Biochemist: The target is a carboxymuconolactone decarboxylase family protein from Actinomycetota.

Target sequence: MGAAMAENGEKVMGRFLGAENVERGQAFLEALDPELHRYVIEFVYGQVYSGDVLDPKTRALCTVAMLACLDQQLQLAVYARSARRLGASEDEIREVLRQVAVYGGFPCAWNALATMKRALANAPDISA

Starting minibinder: SSEEFKAALRAARKTGDEKVYGDVLTALIREAAKNGSPEADELLEIFQQFEVYVLMYGTLPDV

Predicted complex (target, then binder):
């Protein structure tokens, strides 16, 4: 059970973050805290992000909105790239970040827009 | 040792290649964690710096 869930979680992590980032991310998490590593792989990616009611692009855009509202800039940069990888246009991401101003406030929206633009400029080849 | 892994990361940085740097860093983290090495904490800090540099600045850290 754990092994099958871990394999699924790794596949789903690769879908959102890019296959090239899976080994790096896992090495960091495992060295940081093996229990947190297991939760991220098995629960976050193996269960929550494995749902199929939302398509992956929609799920990535929801994640962008949540991270922007929480002012989590580094993870926002990661998931802005994820949204592009999964087929979201820059205009779609920008529209999501405008909505952030409604409940996250204008500073969260401004920070998120600036971070999105930098993260995408630093990875110009990233797209679906 | 700290100087040994920094030399490896400096050499990787000279390539200008994010993948090369990331692969070297990954290998160093895995080895330090496997051995229970005190250098593991410093490598984790370098990983966080690597992420910031790549995502926010489009460059590689100078260690």
């Amino acid at each position: 059970m754990g092994a099958a869930m871990a394999e699924n979680g790794e596949k789903v992590m690769g879908r959102f973050l890019g296959a090239e980032n899976v080994e790096r991310g896992q090495a960091f998490l495992e060295a940081l805290d093996p229990e947190l590593h297991r939760y991220v792989i098995e629960f976050v990616y193996g269960q929550v992000y494995s749902g199929d009611v939302l398509d992956p692009k929609t799920r990535a855009l929801c994640t962008v909105a949540m991270l922007a509202c929480l002012d989590q800039q580094l993870q926002l940069a990661v998931y802005a790239r994820s949204a592009r990888r999964l087929g979201a246009s820059e205009d779609e991401i920008r529209e999501v970040l405008r909505q952030v101003a409604v409940y996250g406030g204008f500073p969260c929206a401004w920070n998120a827009l600036a971070t999105m633009k930098r993260a995408l400029a630093n990875a110009p080849d990233i797209s679906a | 040792s700290s100087e040994e892994f920094k030399a490896a990361l400096r050499a990787a940085r000279k390539t200008g290649d994010e993948k090369v740097y990331g692969d070297v860093l990954t290998a160093l983290i895995r080895e330090a964690a496997k051995n229970g090495s005190p250098e593991a904490d410093e490598l984790l800090e370098i990983f966080q710096q690597f992420e910031v540099y790549v995502l926010m600045y489009g460059t590689l850290p100078d260690v």

Structural biologist: All structures and shifts in binding here are computed predictions, not measurements.

Biochemist: What does Leu43Ala + Val54Thr + Leu55Ile do to the binder?

Structural biologist: Predicted affinity increases, making this the current lead. Ile55 trades target Ala77 and Val78 for Ala119, keeping Leu74, Arg81 and a backbone hydrogen bond to Asn122. Binder position 54 stays peripheral and 43 makes no lasting contact, but no single change can be credited.

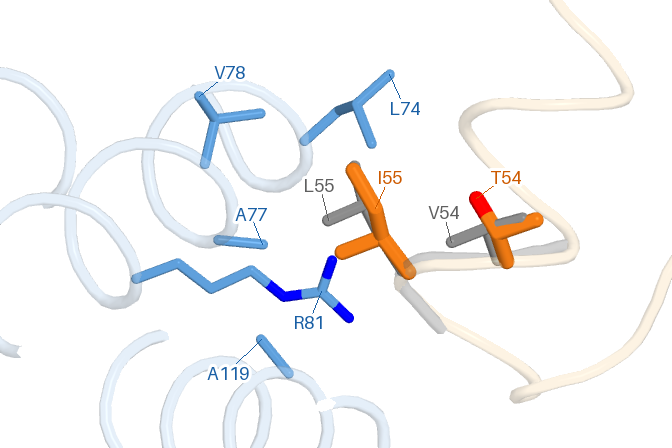
Leu55Ile + Val54Thr near target Leu74, Arg81 and Ala119, with old side chains gray, new ones orange and target residues blue. In every panel, a dashed line is a polar contact in that particular model; the text counts only contacts that most of the models share.

Biochemist: And Phe50Tyr + Met56Ser?

Structural biologist: The modelled interface deteriorates sharply. Tyr50 adds a hydrogen bond to target Arg24, but Ser56 loses methionine's contact with target Thr115, and Ile55 leaves target Leu74. The lost packing may outweigh the new bond.

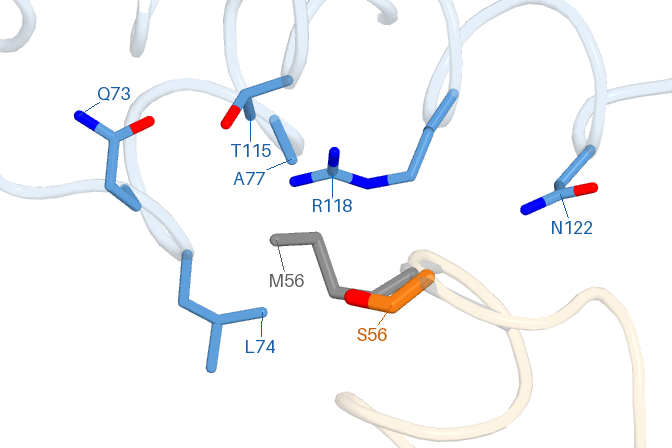
Met56Ser near target Thr115 and Asn122.

Biochemist: How about Val52Arg + Met56Leu?

Structural biologist: It is superior by the score and becomes the current lead. Leu56 rests against target Leu74 instead of Thr115, and its backbone bonds to target Arg118 as well as Asn122. Leucine may seat this helix end better, though Arg52, grazing target Leu74 as valine does, could contribute.

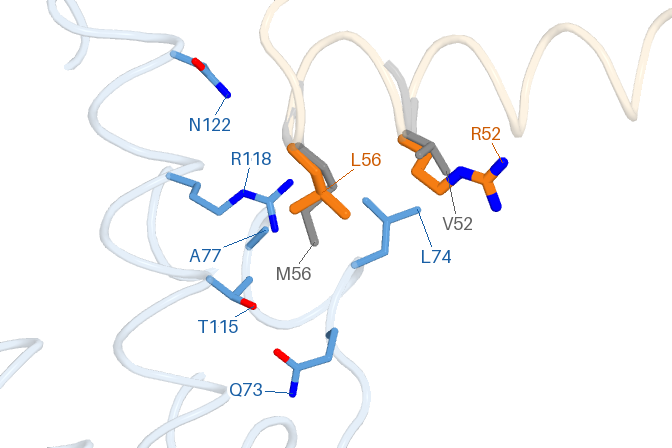
Met56Leu + Val52Arg near target Leu74, Arg118 and Asn122.

Biochemist: What comes of Tyr53Asp + Tyr57Asp?

Structural biologist: The pair is predicted to stabilize the complex, so both join the current lead. Where Tyr57 leans on target Arg118, Asp57 forms a salt bridge with it. Charge pairing is a plausible reason, although position 53, with no stable target contact, changes too.

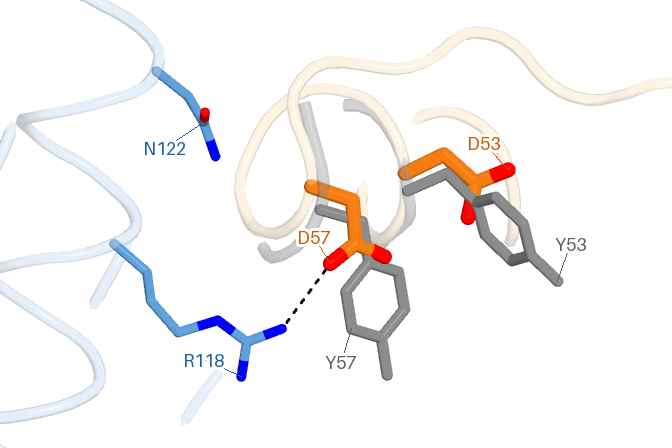
Tyr57Asp + Tyr53Asp with target Arg118 and Asn122.

Biochemist: What about Asp23Tyr + Ile55Trp?

Structural biologist: Predicted affinity is lower. Trp55 reaches target Asn21, Leu74 and Val78 but gives up Ala119, and its backbone bond moves from Asn122 to Arg81. Tyr23 loses a faint contact with target Arg24. The bulky indole may displace the helix end.

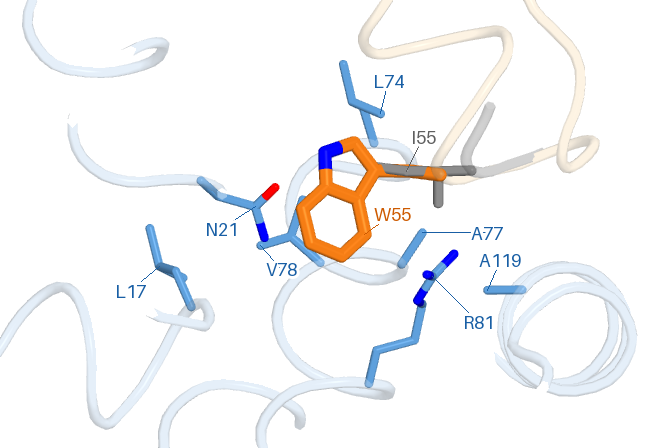
Ile55Trp among target Asn21, Leu74, Val78 and Arg81.

Biochemist: And Gly22Ile + Asp23Ala?

Structural biologist: This variant is far inferior by the score. The binder shifts, and its Leu25 and Thr26 come away from target Arg24, which Ile22 only brushes. Glycine's smallness may permit close approach, or aspartate's charge may suit the arginine.

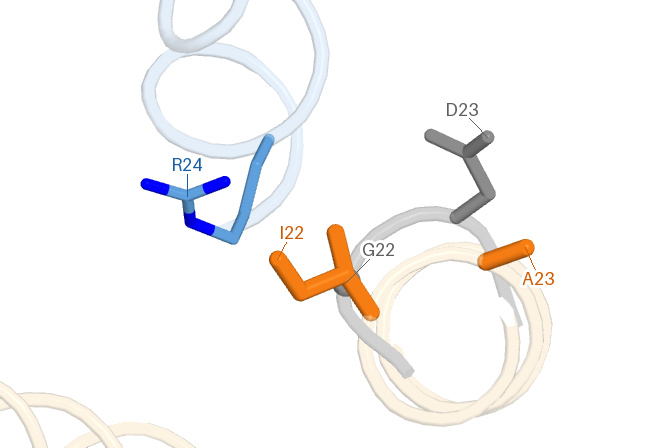
Gly22Ile + Asp23Ala beside target Arg24.

Biochemist: How does Ile29Phe + Ile55Gln fare?

Structural biologist: Predicted affinity decreases greatly, and the binder cannot be placed reliably. In the current lead, Ile29 meets target Ala27, and Ile55 meets target Arg81 and Ala119. Extra bulk at one or polarity at the other could be responsible.

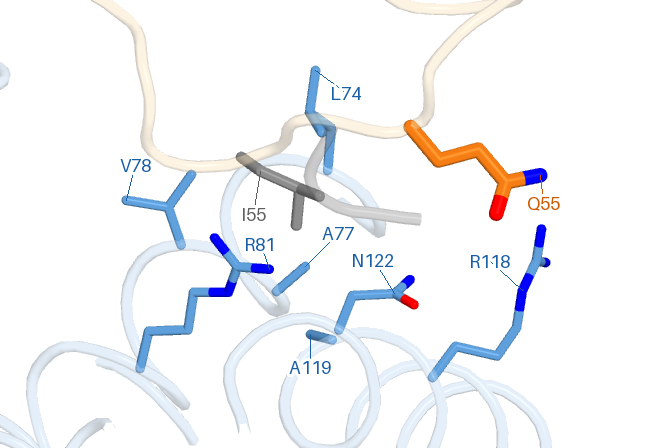
Ile55Gln, laid onto the current lead's pose, near target Arg81 and Ala119.

Biochemist: What happens with Asp23Arg + Phe47Val?

Structural biologist: The modelled interface deteriorates. Phe47 spans target Arg24, Gly25 and Phe28, whereas valine reaches only Phe28 and probably underfills the site. Arg23 makes no lasting contact, though its reversed charge might matter.

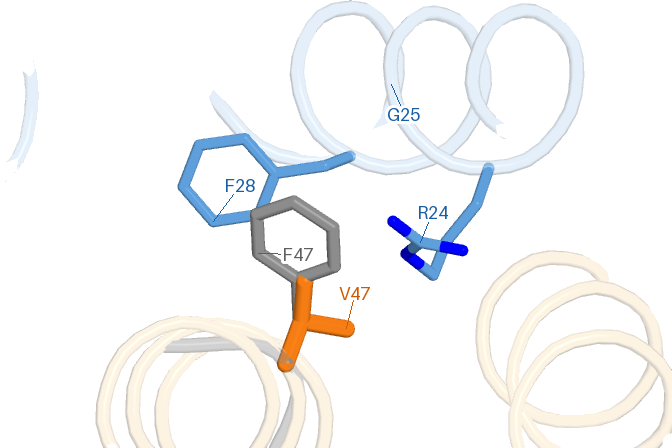
Phe47Val against target Arg24, Gly25 and Phe28.

Biochemist: And Phe47Tyr + Phe50Ile?

Structural biologist: These are predicted to destabilize the complex severely, with no dependable pose to inspect. Both original rings lie against target Arg24, so a hydroxyl at 47 or the missing ring at 50 may spoil that fit.

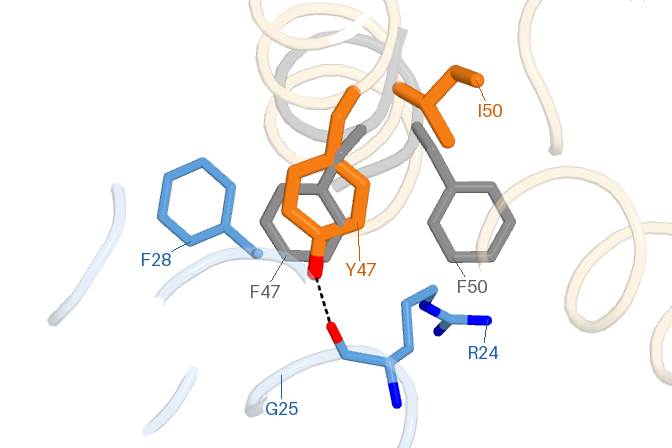
Phe47Tyr + Phe50Ile with target Arg24, Gly25 and Phe28.

Biochemist: What does Glu51Tyr + Ile55Val give?

Structural biologist: Much lower predicted affinity. Tyr51 gains packing with target Leu74 and Val78 and a hydrogen bond to Gln75, while Val55 exchanges target Ala119 for Leu74 and Ala77. But binder Leu25 and Thr26 lose target Arg24, suggesting that gains on one helix cost the other its fit.

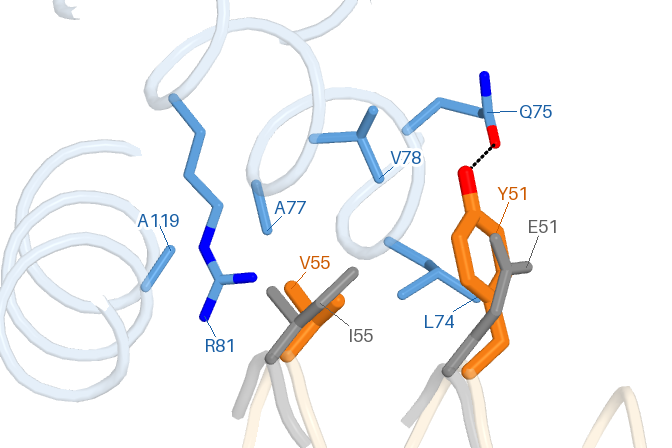
Ile55Val + Glu51Tyr near target Leu74, Gln75 and Val78.

Biochemist: How about Thr26Val + Ile55Tyr + Asp57Asn?

Structural biologist: By the score, it is inferior. Val26 adds target Ala27, and Tyr55 swaps target Ala119 for Ala77 and Val78. Asn57 reduces the salt bridge with target Arg118 to a hydrogen bond, a possible cost alongside lost packing by binder Leu25 and Arg30.

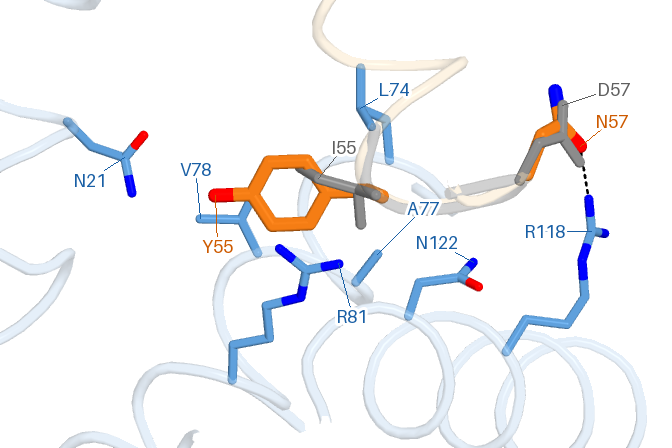
Ile55Tyr + Asp57Asn near target Val78, Arg81 and Arg118.

Biochemist: And Ile55Asp + Gly58Tyr?

Structural biologist: Predicted affinity decreases steeply, and no trustworthy pose emerges. Aspartate may be costly to bury where isoleucine sits, even beside target Arg81. Replacing the binder's flexible loop glycine could also hurt.

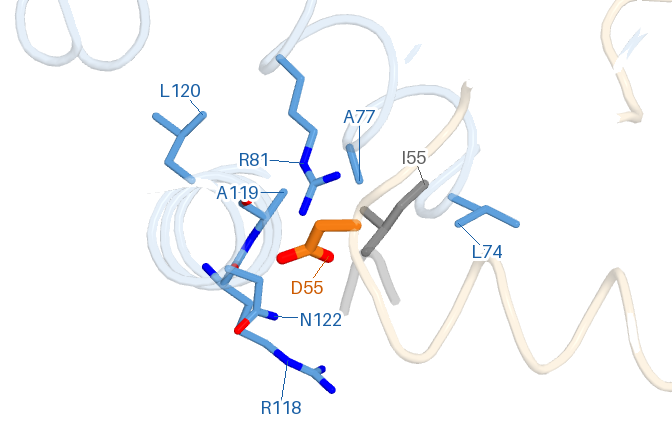
Ile55Asp, laid onto the current lead's pose, near target Arg81, Ala119 and Asn122.

Biochemist: What follows from Arg30Ile + Leu56Tyr?

Structural biologist: The modelled interface deteriorates markedly. Tyr56 keeps the backbone bonds, adds packing with target Leu74 and Arg118, and hydrogen-bonds to Leu74's backbone. Ile30, however, forfeits the salt bridge to target Glu23 and only skims Ala27, which may matter more.

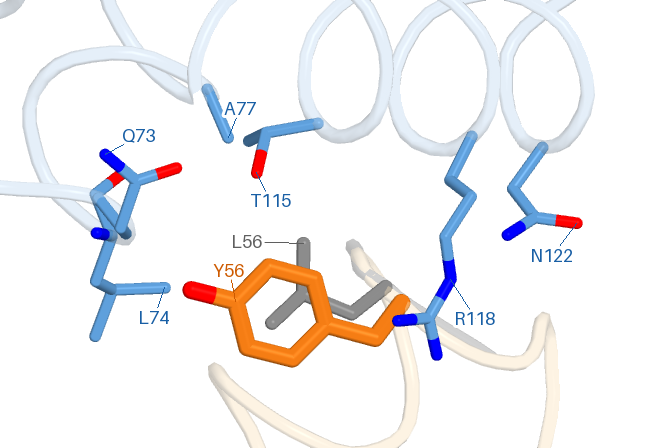
Leu56Tyr near target Leu74, Arg118 and Asn122.

Biochemist: And Phe47Leu + Leu56Met + Asp57Thr?

Structural biologist: Predicted affinity is far lower. Leu47 misses target Gly25, while Met56 gains target Gln73 and Thr115 but drops the backbone bond to Arg118. Thr57 also loses the salt bridge, so releasing that arginine probably contributes.

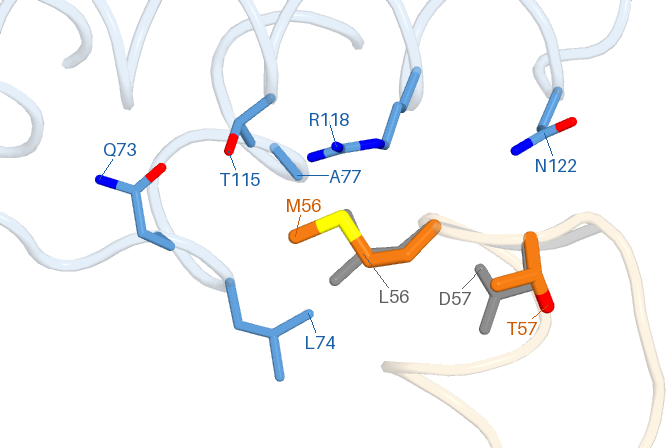
Leu56Met + Asp57Thr near target Gln73, Thr115 and Arg118.

Biochemist: How does Leu44Ala + Phe50His do?

Structural biologist: It is predicted to destabilize the complex strongly. Leu44 covers target Phe28, Ala31 and Leu32, but alanine retains only Phe28. His50 scarcely meets target Arg24, where phenylalanine packs. Both changes seem to thin the nonpolar contact.

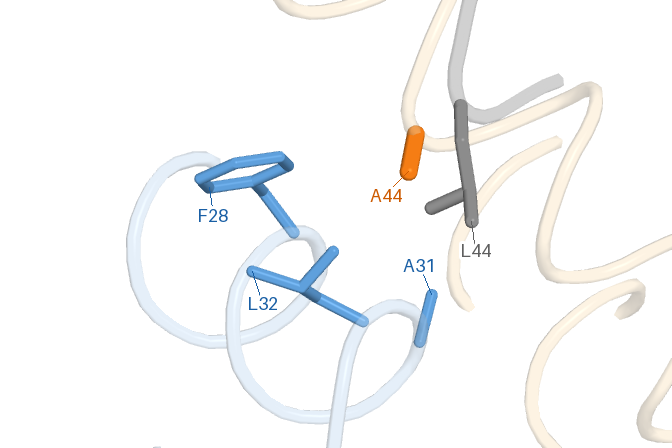
Leu44Ala against target Phe28, Ala31 and Leu32.

Biochemist: What about Phe47Trp + Ile55Tyr?

Structural biologist: That variant is greatly inferior by the score. Trp47 hydrogen-bonds to the backbone of target Arg24 but loses Gly25, and Tyr55 again leaves target Ala119. Binder Leu25 and Thr26 lose target Arg24, perhaps because the larger rings alter how the helices sit.

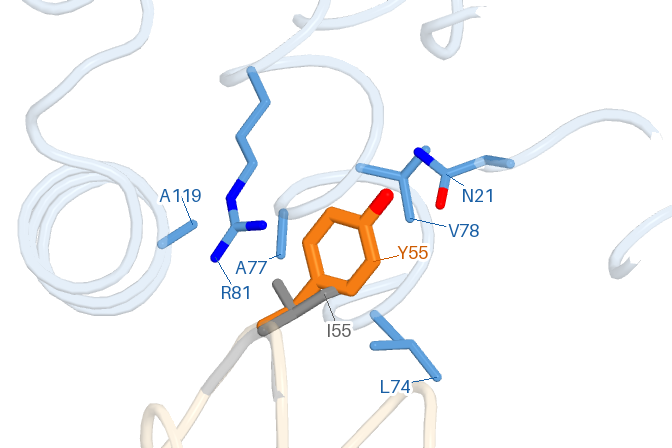
Ile55Tyr near target Ala77, Val78 and Arg81.

Biochemist: Which design is best overall?

Structural biologist: The one carrying Leu43Ala + Val52Arg + Tyr53Asp + Val54Thr + Leu55Ile + Met56Leu + Tyr57Asp. Its predicted affinity is far higher than the starting design's, and its interface is modelled with confidence.

Final sequence: SSEEFKAALRAARKTGDEKVYGDVLTALIREAAKNGSPEADEALEIFQQFERDTILDGTLPDV

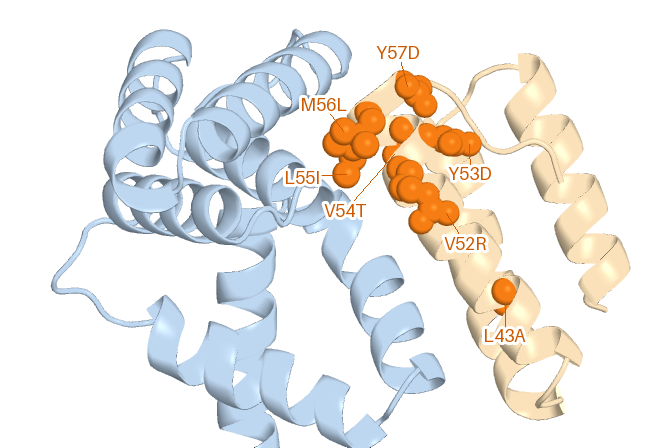
The final complex, with the target pale blue, the binder pale orange and side chains that differ from the start as orange spheres.

Biochemist: So what does this target want from a binder?

Structural biologist: The changes come in groups, so single-position preferences are inferences. The predictions favor nonpolar Leu44, Phe47 and Phe50 along the target helix from Arg24 to Leu32. Binder Leu25, Thr26 and Ile29 pack alongside, and Arg30 pairs with target Glu23. Nearby, they favor medium aliphatic side chains at binder 55 and 56, whose backbones bond to target Asn122, and a negative charge at 57 facing target Arg118.

They disfavor variants that shrink binder 44, replace either phenylalanine, enlarge Gly22, put polar or aromatic residues at 55, or remove either salt bridge. Added contacts repeatedly fail to compensate when the hold on target Glu23, Arg24 or Arg118 loosens.